# Antibody Fv designs against dynein light chain

Target, dynein light chain from Oligohymenophorea: MASNQQQKEDPKEQQQQYKTFMGARVLWPPECADDILEGAIRETQDALKKFEIAREGQKIAEHLKKYMDDHFDPYWHVFFGKNFGCQAVHNKNRFIYFYIEKTAFLMYQTQ

Starting Fv, numbered sequentially along each chain: VH: EVQLVQSGAEVKKPGSSVKVSCKASGGTSIYGIVSWVRQAPGQGLEWMGAIDTFDDDTNYAQKFQGRVTITADESTSTAYMELSSLRSEDTAVYYCARQEHLVPGVTYWGQGTLVTVSS VL: NFMLTQPHSVSESPGKTVTISCTRSSGKIRILLLQWYQQRPGSAPTTVIYEGSKRPSGVPDRFSGSIDSSSNSASLTISGLKTEDEADYYCQSQEMFSYNLIFGGGTKLTVL

All structures and changes in binding described here are computed predictions, not measurements.

1. If VL Phe97Leu is tested, it is expected to come out far behind the parent (the best design so far, here the starting Fv). VL Phe97, in CDR-L3, lies against target Lys19, Phe21, Val26 and Trp28. With leucine, no reliable bound arrangement emerges, which suggests that this partly aromatic patch needs a ring and not just a hydrophobic side chain. The edit is dropped.

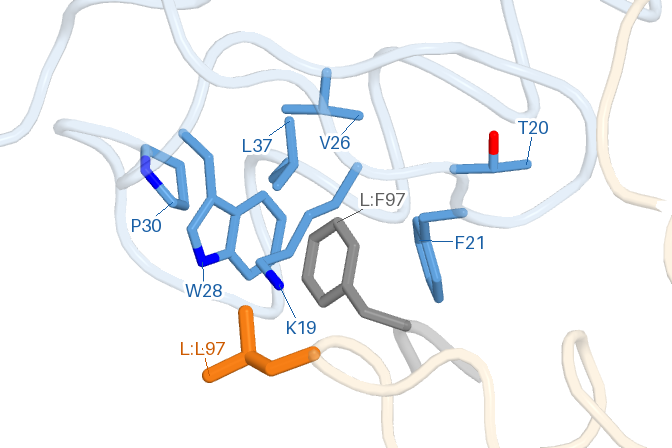
VL Phe97Leu, with the old side chain in gray, the new one in orange and target residues, including Lys19, Phe21, Val26 and Trp28, in blue. The close-ups each come from a single predicted structure, whose polar contacts are dashed; only those that persist from model to model count as bonds in the text.

2. The VH Val103Glu/Pro104Ala variant probably binds much less strongly than the parent. In the parent's CDR-H3, VH Val103 touches target Lys49 and VH Pro104 rests on target Met22. Glutamate could in principle pair with the lysine, but the variant cannot be placed on the target with confidence. Neither edit can be blamed alone, and both are dropped.

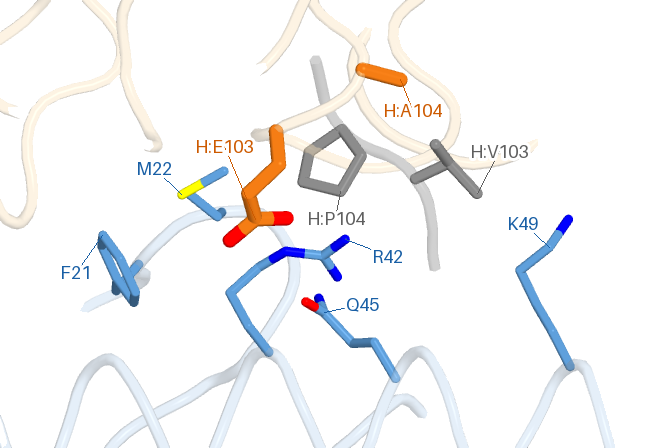
VH Val103Glu/Pro104Ala laid onto the parent's pose, near target Met22, Gln45 and Lys49.

3. Computationally, the binder carrying VL Phe97Tyr binds more favorably than the parent. Tyrosine keeps the ring's contacts with target Lys19, Phe21, Val26 and Trp28 and also reaches target Leu37. The gain plausibly comes from extending the side chain with a hydroxyl while preserving its aromatic packing. This design becomes the parent.

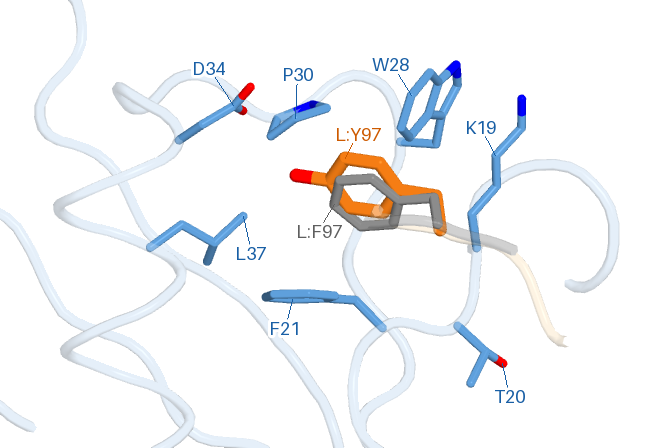
VL Phe97Tyr among target Lys19, Phe21, Trp28, Asp34 and Leu37.

4. The sequence containing VH Tyr31Asp/VL Tyr97Asn is predicted to bind the target far more loosely than the parent. VH Tyr31, in CDR-H1, touches and hydrogen-bonds to target Glu101, while VL Tyr97 covers the patch around target Phe21 and Trp28. The variant has no dependable pose. Aspartate may repel the glutamate and asparagine may leave the patch uncovered, but the two effects cannot be separated. The parent stays.

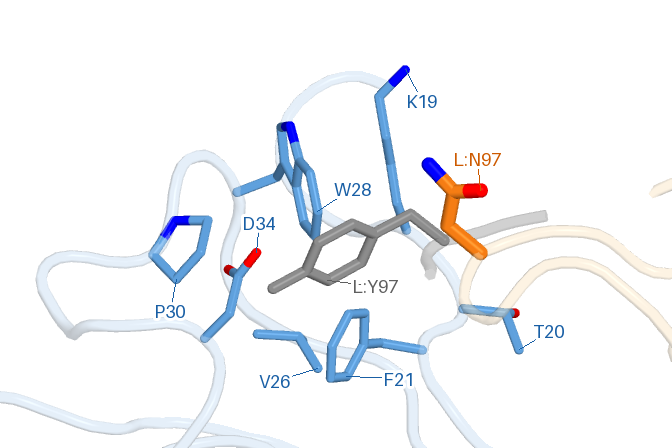
The VL Tyr97Asn edit of this pair, with target Lys19, Phe21, Val26 and Trp28.

5. In the VL Tyr99Pro variant, modelled recognition of the target is poorer than in the parent. VL Tyr99, in CDR-L3, leans on target Thr20 and hydrogen-bonds to it, whereas proline, which cannot donate a hydrogen bond, makes no lasting contact. The other chain shifts too: VH Phe54 leaves target Glu101 and Lys102 for Arg25, and VH Leu102 loses its backbone hydrogen bond to target Arg42. New contacts, including a salt bridge from VH Asp52 to target Arg25, apparently do not compensate. The edit is dropped.

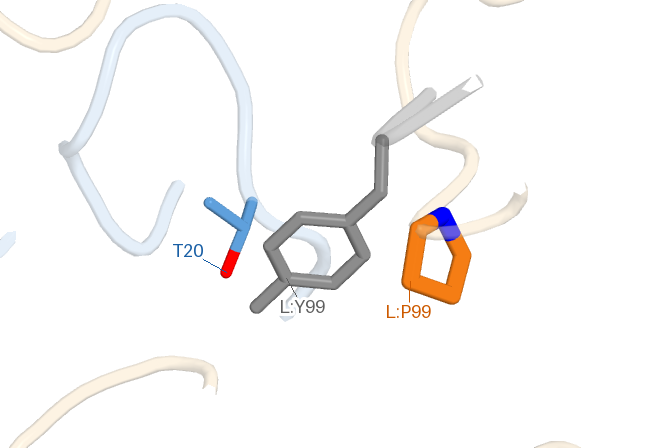
VL Tyr99Pro beside target Thr20.

6. Carrying VH Phe54Lys/VL Tyr97Ile, the Fv is probably a much weaker binder than the parent. VH Phe54, in CDR-H2, sits against target Glu101 and Lys102, so a lysine there would meet both an opposite and a like charge. Isoleucine removes the VL Tyr97 ring from the patch where leucine also fares badly. No trustworthy complex is predicted, and either edit could be responsible. Neither is kept.

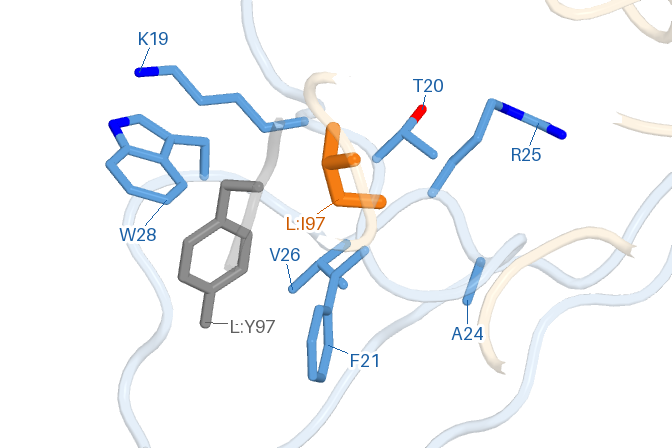
The VL Tyr97Ile edit laid onto the parent's pose, with target Lys19, Phe21, Val26 and Trp28.

7. If VL Met96Glu is tested, it is expected to fall behind the parent. VL Met96, in CDR-L3, contacts target Phe21 and Asp34. Glutamate still touches the phenylalanine but brings a negative charge close to target Asp34 and Glu38. The salt bridges from VL Lys28 and VL Arg30 to target Asp35 disappear, as does the VH Leu102 backbone bond to target Arg42. Repulsion from this acidic stretch of helix is the likely cause, and methionine stays.

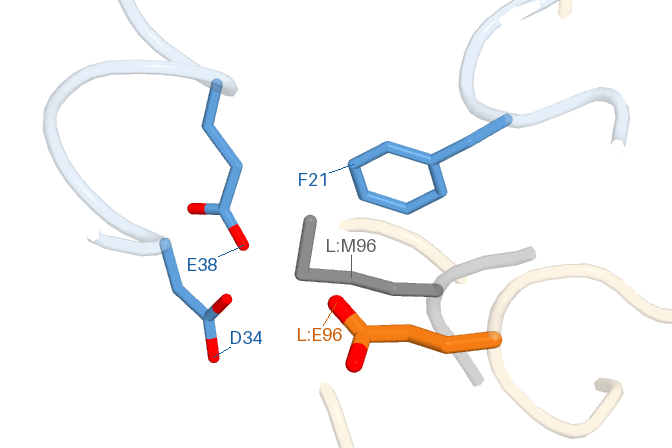
VL Met96Glu with target Phe21, Asp34 and Glu38.

8. The VH Ile30Ser variant is predicted to bind much more strongly than the parent. Neither residue at this CDR-H1 position makes a stable contact with the target, but the neighboring VH Ser29 gains a hydrogen bond to target Glu101. A small polar side chain may let the loop settle differently, although the contacts do not fully explain so large a gain. This design becomes the parent.

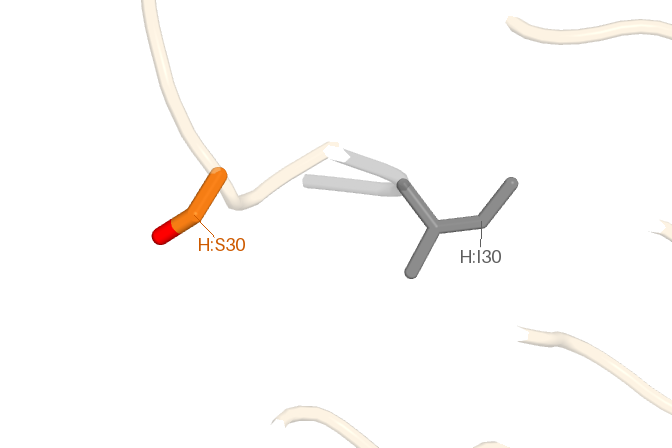
VH Ile30Ser, with the previous binder laid onto the new pose and no target residue close enough to be drawn.

9. Computationally, the binder carrying VL Tyr97Ala compares very unfavorably with the parent. In this parent, VL Tyr97 touches target Lys19, Phe21, Val26, Trp28 and Leu37 and hydrogen-bonds to target Asp34. Alanine reaches only the tryptophan, and the salt bridges from VL Lys28 and VL Arg30 to target Asp35 are lost. The ring therefore seems both to fill the patch and to steady nearby CDR-L1. Tyrosine stays.

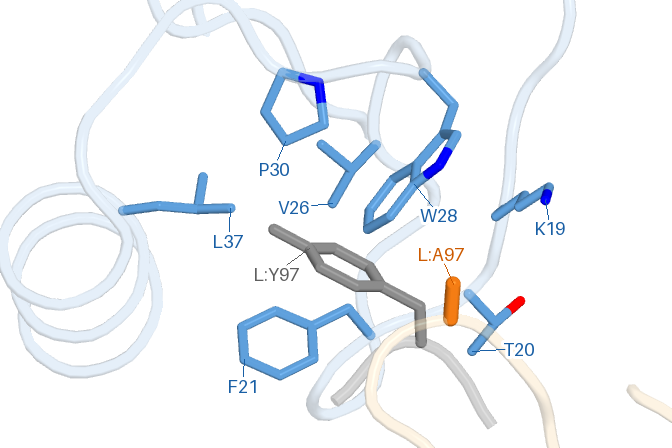
VL Tyr97Ala with target Lys19, Phe21, Val26, Trp28 and Leu37.

10. The sequence containing VH Val103Phe/VL Leu33Met is computed to bind the target more tightly than the parent. Both positions keep their partners: VH Phe103 lies against target Lys49, and VL Met33, in CDR-L1, against target Phe21 and Met22. Elsewhere, VH Asp55 gains a salt bridge to target Arg25, VH Leu102 a backbone hydrogen bond to target Lys49, and VL Tyr97 a backbone-to-backbone bond with target Thr20. Losses include the VL Tyr97 contact with target Val26 and the VL Tyr99 hydrogen bond to target Thr20. The benefit may come from this resettling, and neither edit can be credited alone. Both are carried forward in the new parent.

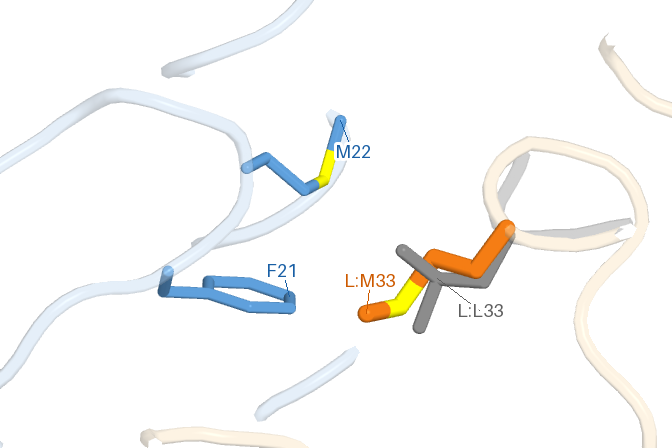
The VL Leu33Met edit of this pair, with target Phe21 and Met22.

11. In the VH Leu102Gly variant, predicted recognition of the target is far poorer than in the parent. VH Leu102, in CDR-H3, nestles against Gln45, Leu48 and Lys49 of the target helix. Glycine offers only backbone hydrogen bonds, to target Gly23 and Gln45, and VH Ser29, VH Phe54 and VH His101 also lose contacts. The leucine probably serves as a hydrophobic anchor that backbone bonds cannot replace. The edit is dropped.

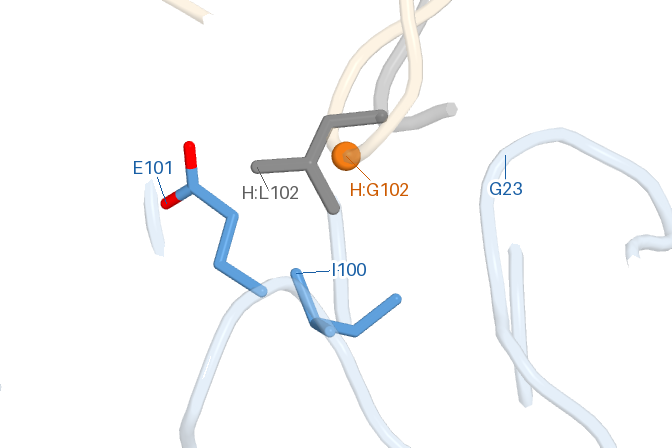
VH Leu102Gly, with the parent laid onto the new pose, near target Gly23, Ile100 and Glu101.

12. Carrying VH Pro104Gly, the Fv is expected to be a much weaker binder than the parent. VH Pro104 now touches target Met22 and Gln45, and with glycine no convincing binding mode is found. The edit removes both a packing surface and a restraint on the CDR-H3 backbone, and either loss could matter. Proline stays.

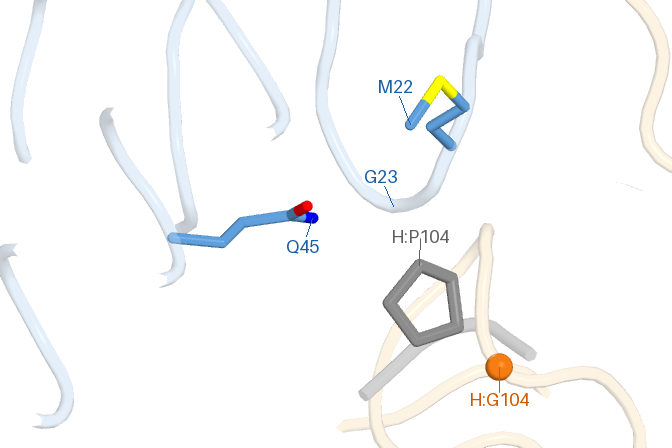
VH Pro104Gly laid onto the parent's pose, with target Met22, Gly23 and Gln45.

13. If VH His101Tyr is tested, it is predicted to come out about level with the parent. Both rings at this CDR-H3 position lie against target Gly23 and Glu101, and the backbone hydrogen bond to target Gln45 persists. Histidine's hydrogen bond to target Glu101 is lost at no evident cost, suggesting that the shared contacts matter more. The parent is retained.

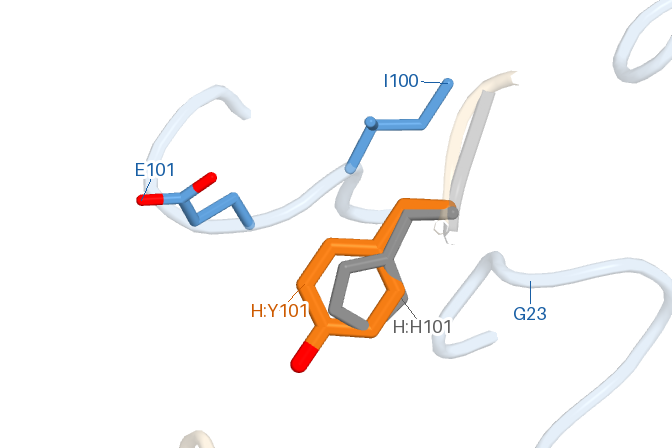
VH His101Tyr with target Gly23, Ile100 and Glu101.

14. The VH Pro104Gln variant probably binds far less strongly than the parent. The proline's fit against target Met22 and Gln45 gives way to an uncertain pose. Since a longer polar side chain also fares very badly, as glycine does, the position appears to depend on proline's compact ring or the loop shape it imposes. The edit is dropped.

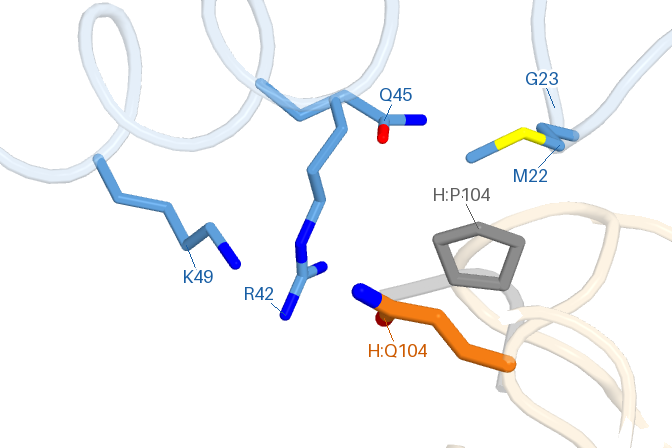
VH Pro104Gln laid onto the parent's pose, near target Met22, Arg42 and Gln45.

15. Computationally, the binder carrying VH Phe103Arg binds less favorably than the parent. Arginine still touches target Lys49 but sets a positive charge beside it. The VH Leu102 backbone bond to that lysine and the VH Asp55 salt bridge to target Arg25 are lost, although VL contacts with target Val26 and Thr20 return. Charge repulsion is the likely explanation, and phenylalanine stays.

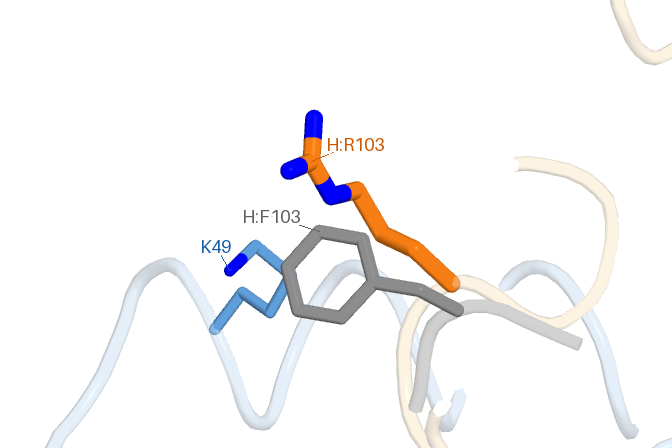
VH Phe103Arg beside target Lys49.

The best design overall is design 10, which combines VH Ile30Ser/Val103Phe with VL Leu33Met/Phe97Tyr. It is predicted to bind far better than the starting Fv, and its interface is modelled with confidence.

Final Fv: VH: EVQLVQSGAEVKKPGSSVKVSCKASGGTSSYGIVSWVRQAPGQGLEWMGAIDTFDDDTNYAQKFQGRVTITADESTSTAYMELSSLRSEDTAVYYCARQEHLFPGVTYWGQGTLVTVSS VL: NFMLTQPHSVSESPGKTVTISCTRSSGKIRILMLQWYQQRPGSAPTTVIYEGSKRPSGVPDRFSGSIDSSSNSASLTISGLKTEDEADYYCQSQEMYSYNLIFGGGTKLTVL

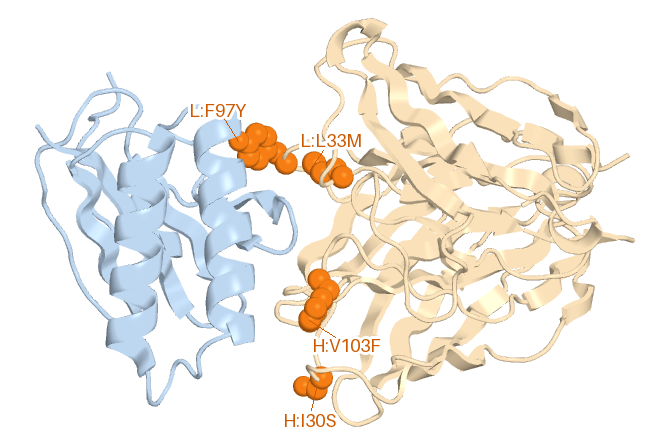
The whole final complex, with the target in pale blue, the binder in pale orange and the side chains that differ from the start as orange spheres.

The predictions favor a binder anchored by both CDR3 loops. VL position 97 calls for an aromatic ring against target Phe21 and Trp28, and tyrosine, which also reaches target Leu37 and Asp34, is the best of those tried. Nearby, VL Met96 suits the edge of the acidic helix and VL Tyr99 covers target Thr20. In CDR-H3, the favored residues are hydrophobic VH Leu102 on the target helix and rigid VH Pro104 on target Met22, while VH position 101 accepts histidine or tyrosine. Uncharged VH Phe103 and VL Met33 are favored as a pair, and serine is preferred to isoleucine at VH position 30 despite making no steady contact itself. Around these anchors, salt bridges engage target Arg25, Asp35, Glu38 and Arg42.

The predictions disfavor removing the ring at VL 97, stripping the side chain from VH 102, replacing VH Pro104 or putting proline at VL 99. They also argue against a negative charge at VL 96, beside target Asp34 and Glu38, and a positive charge at VH 103, beside target Lys49.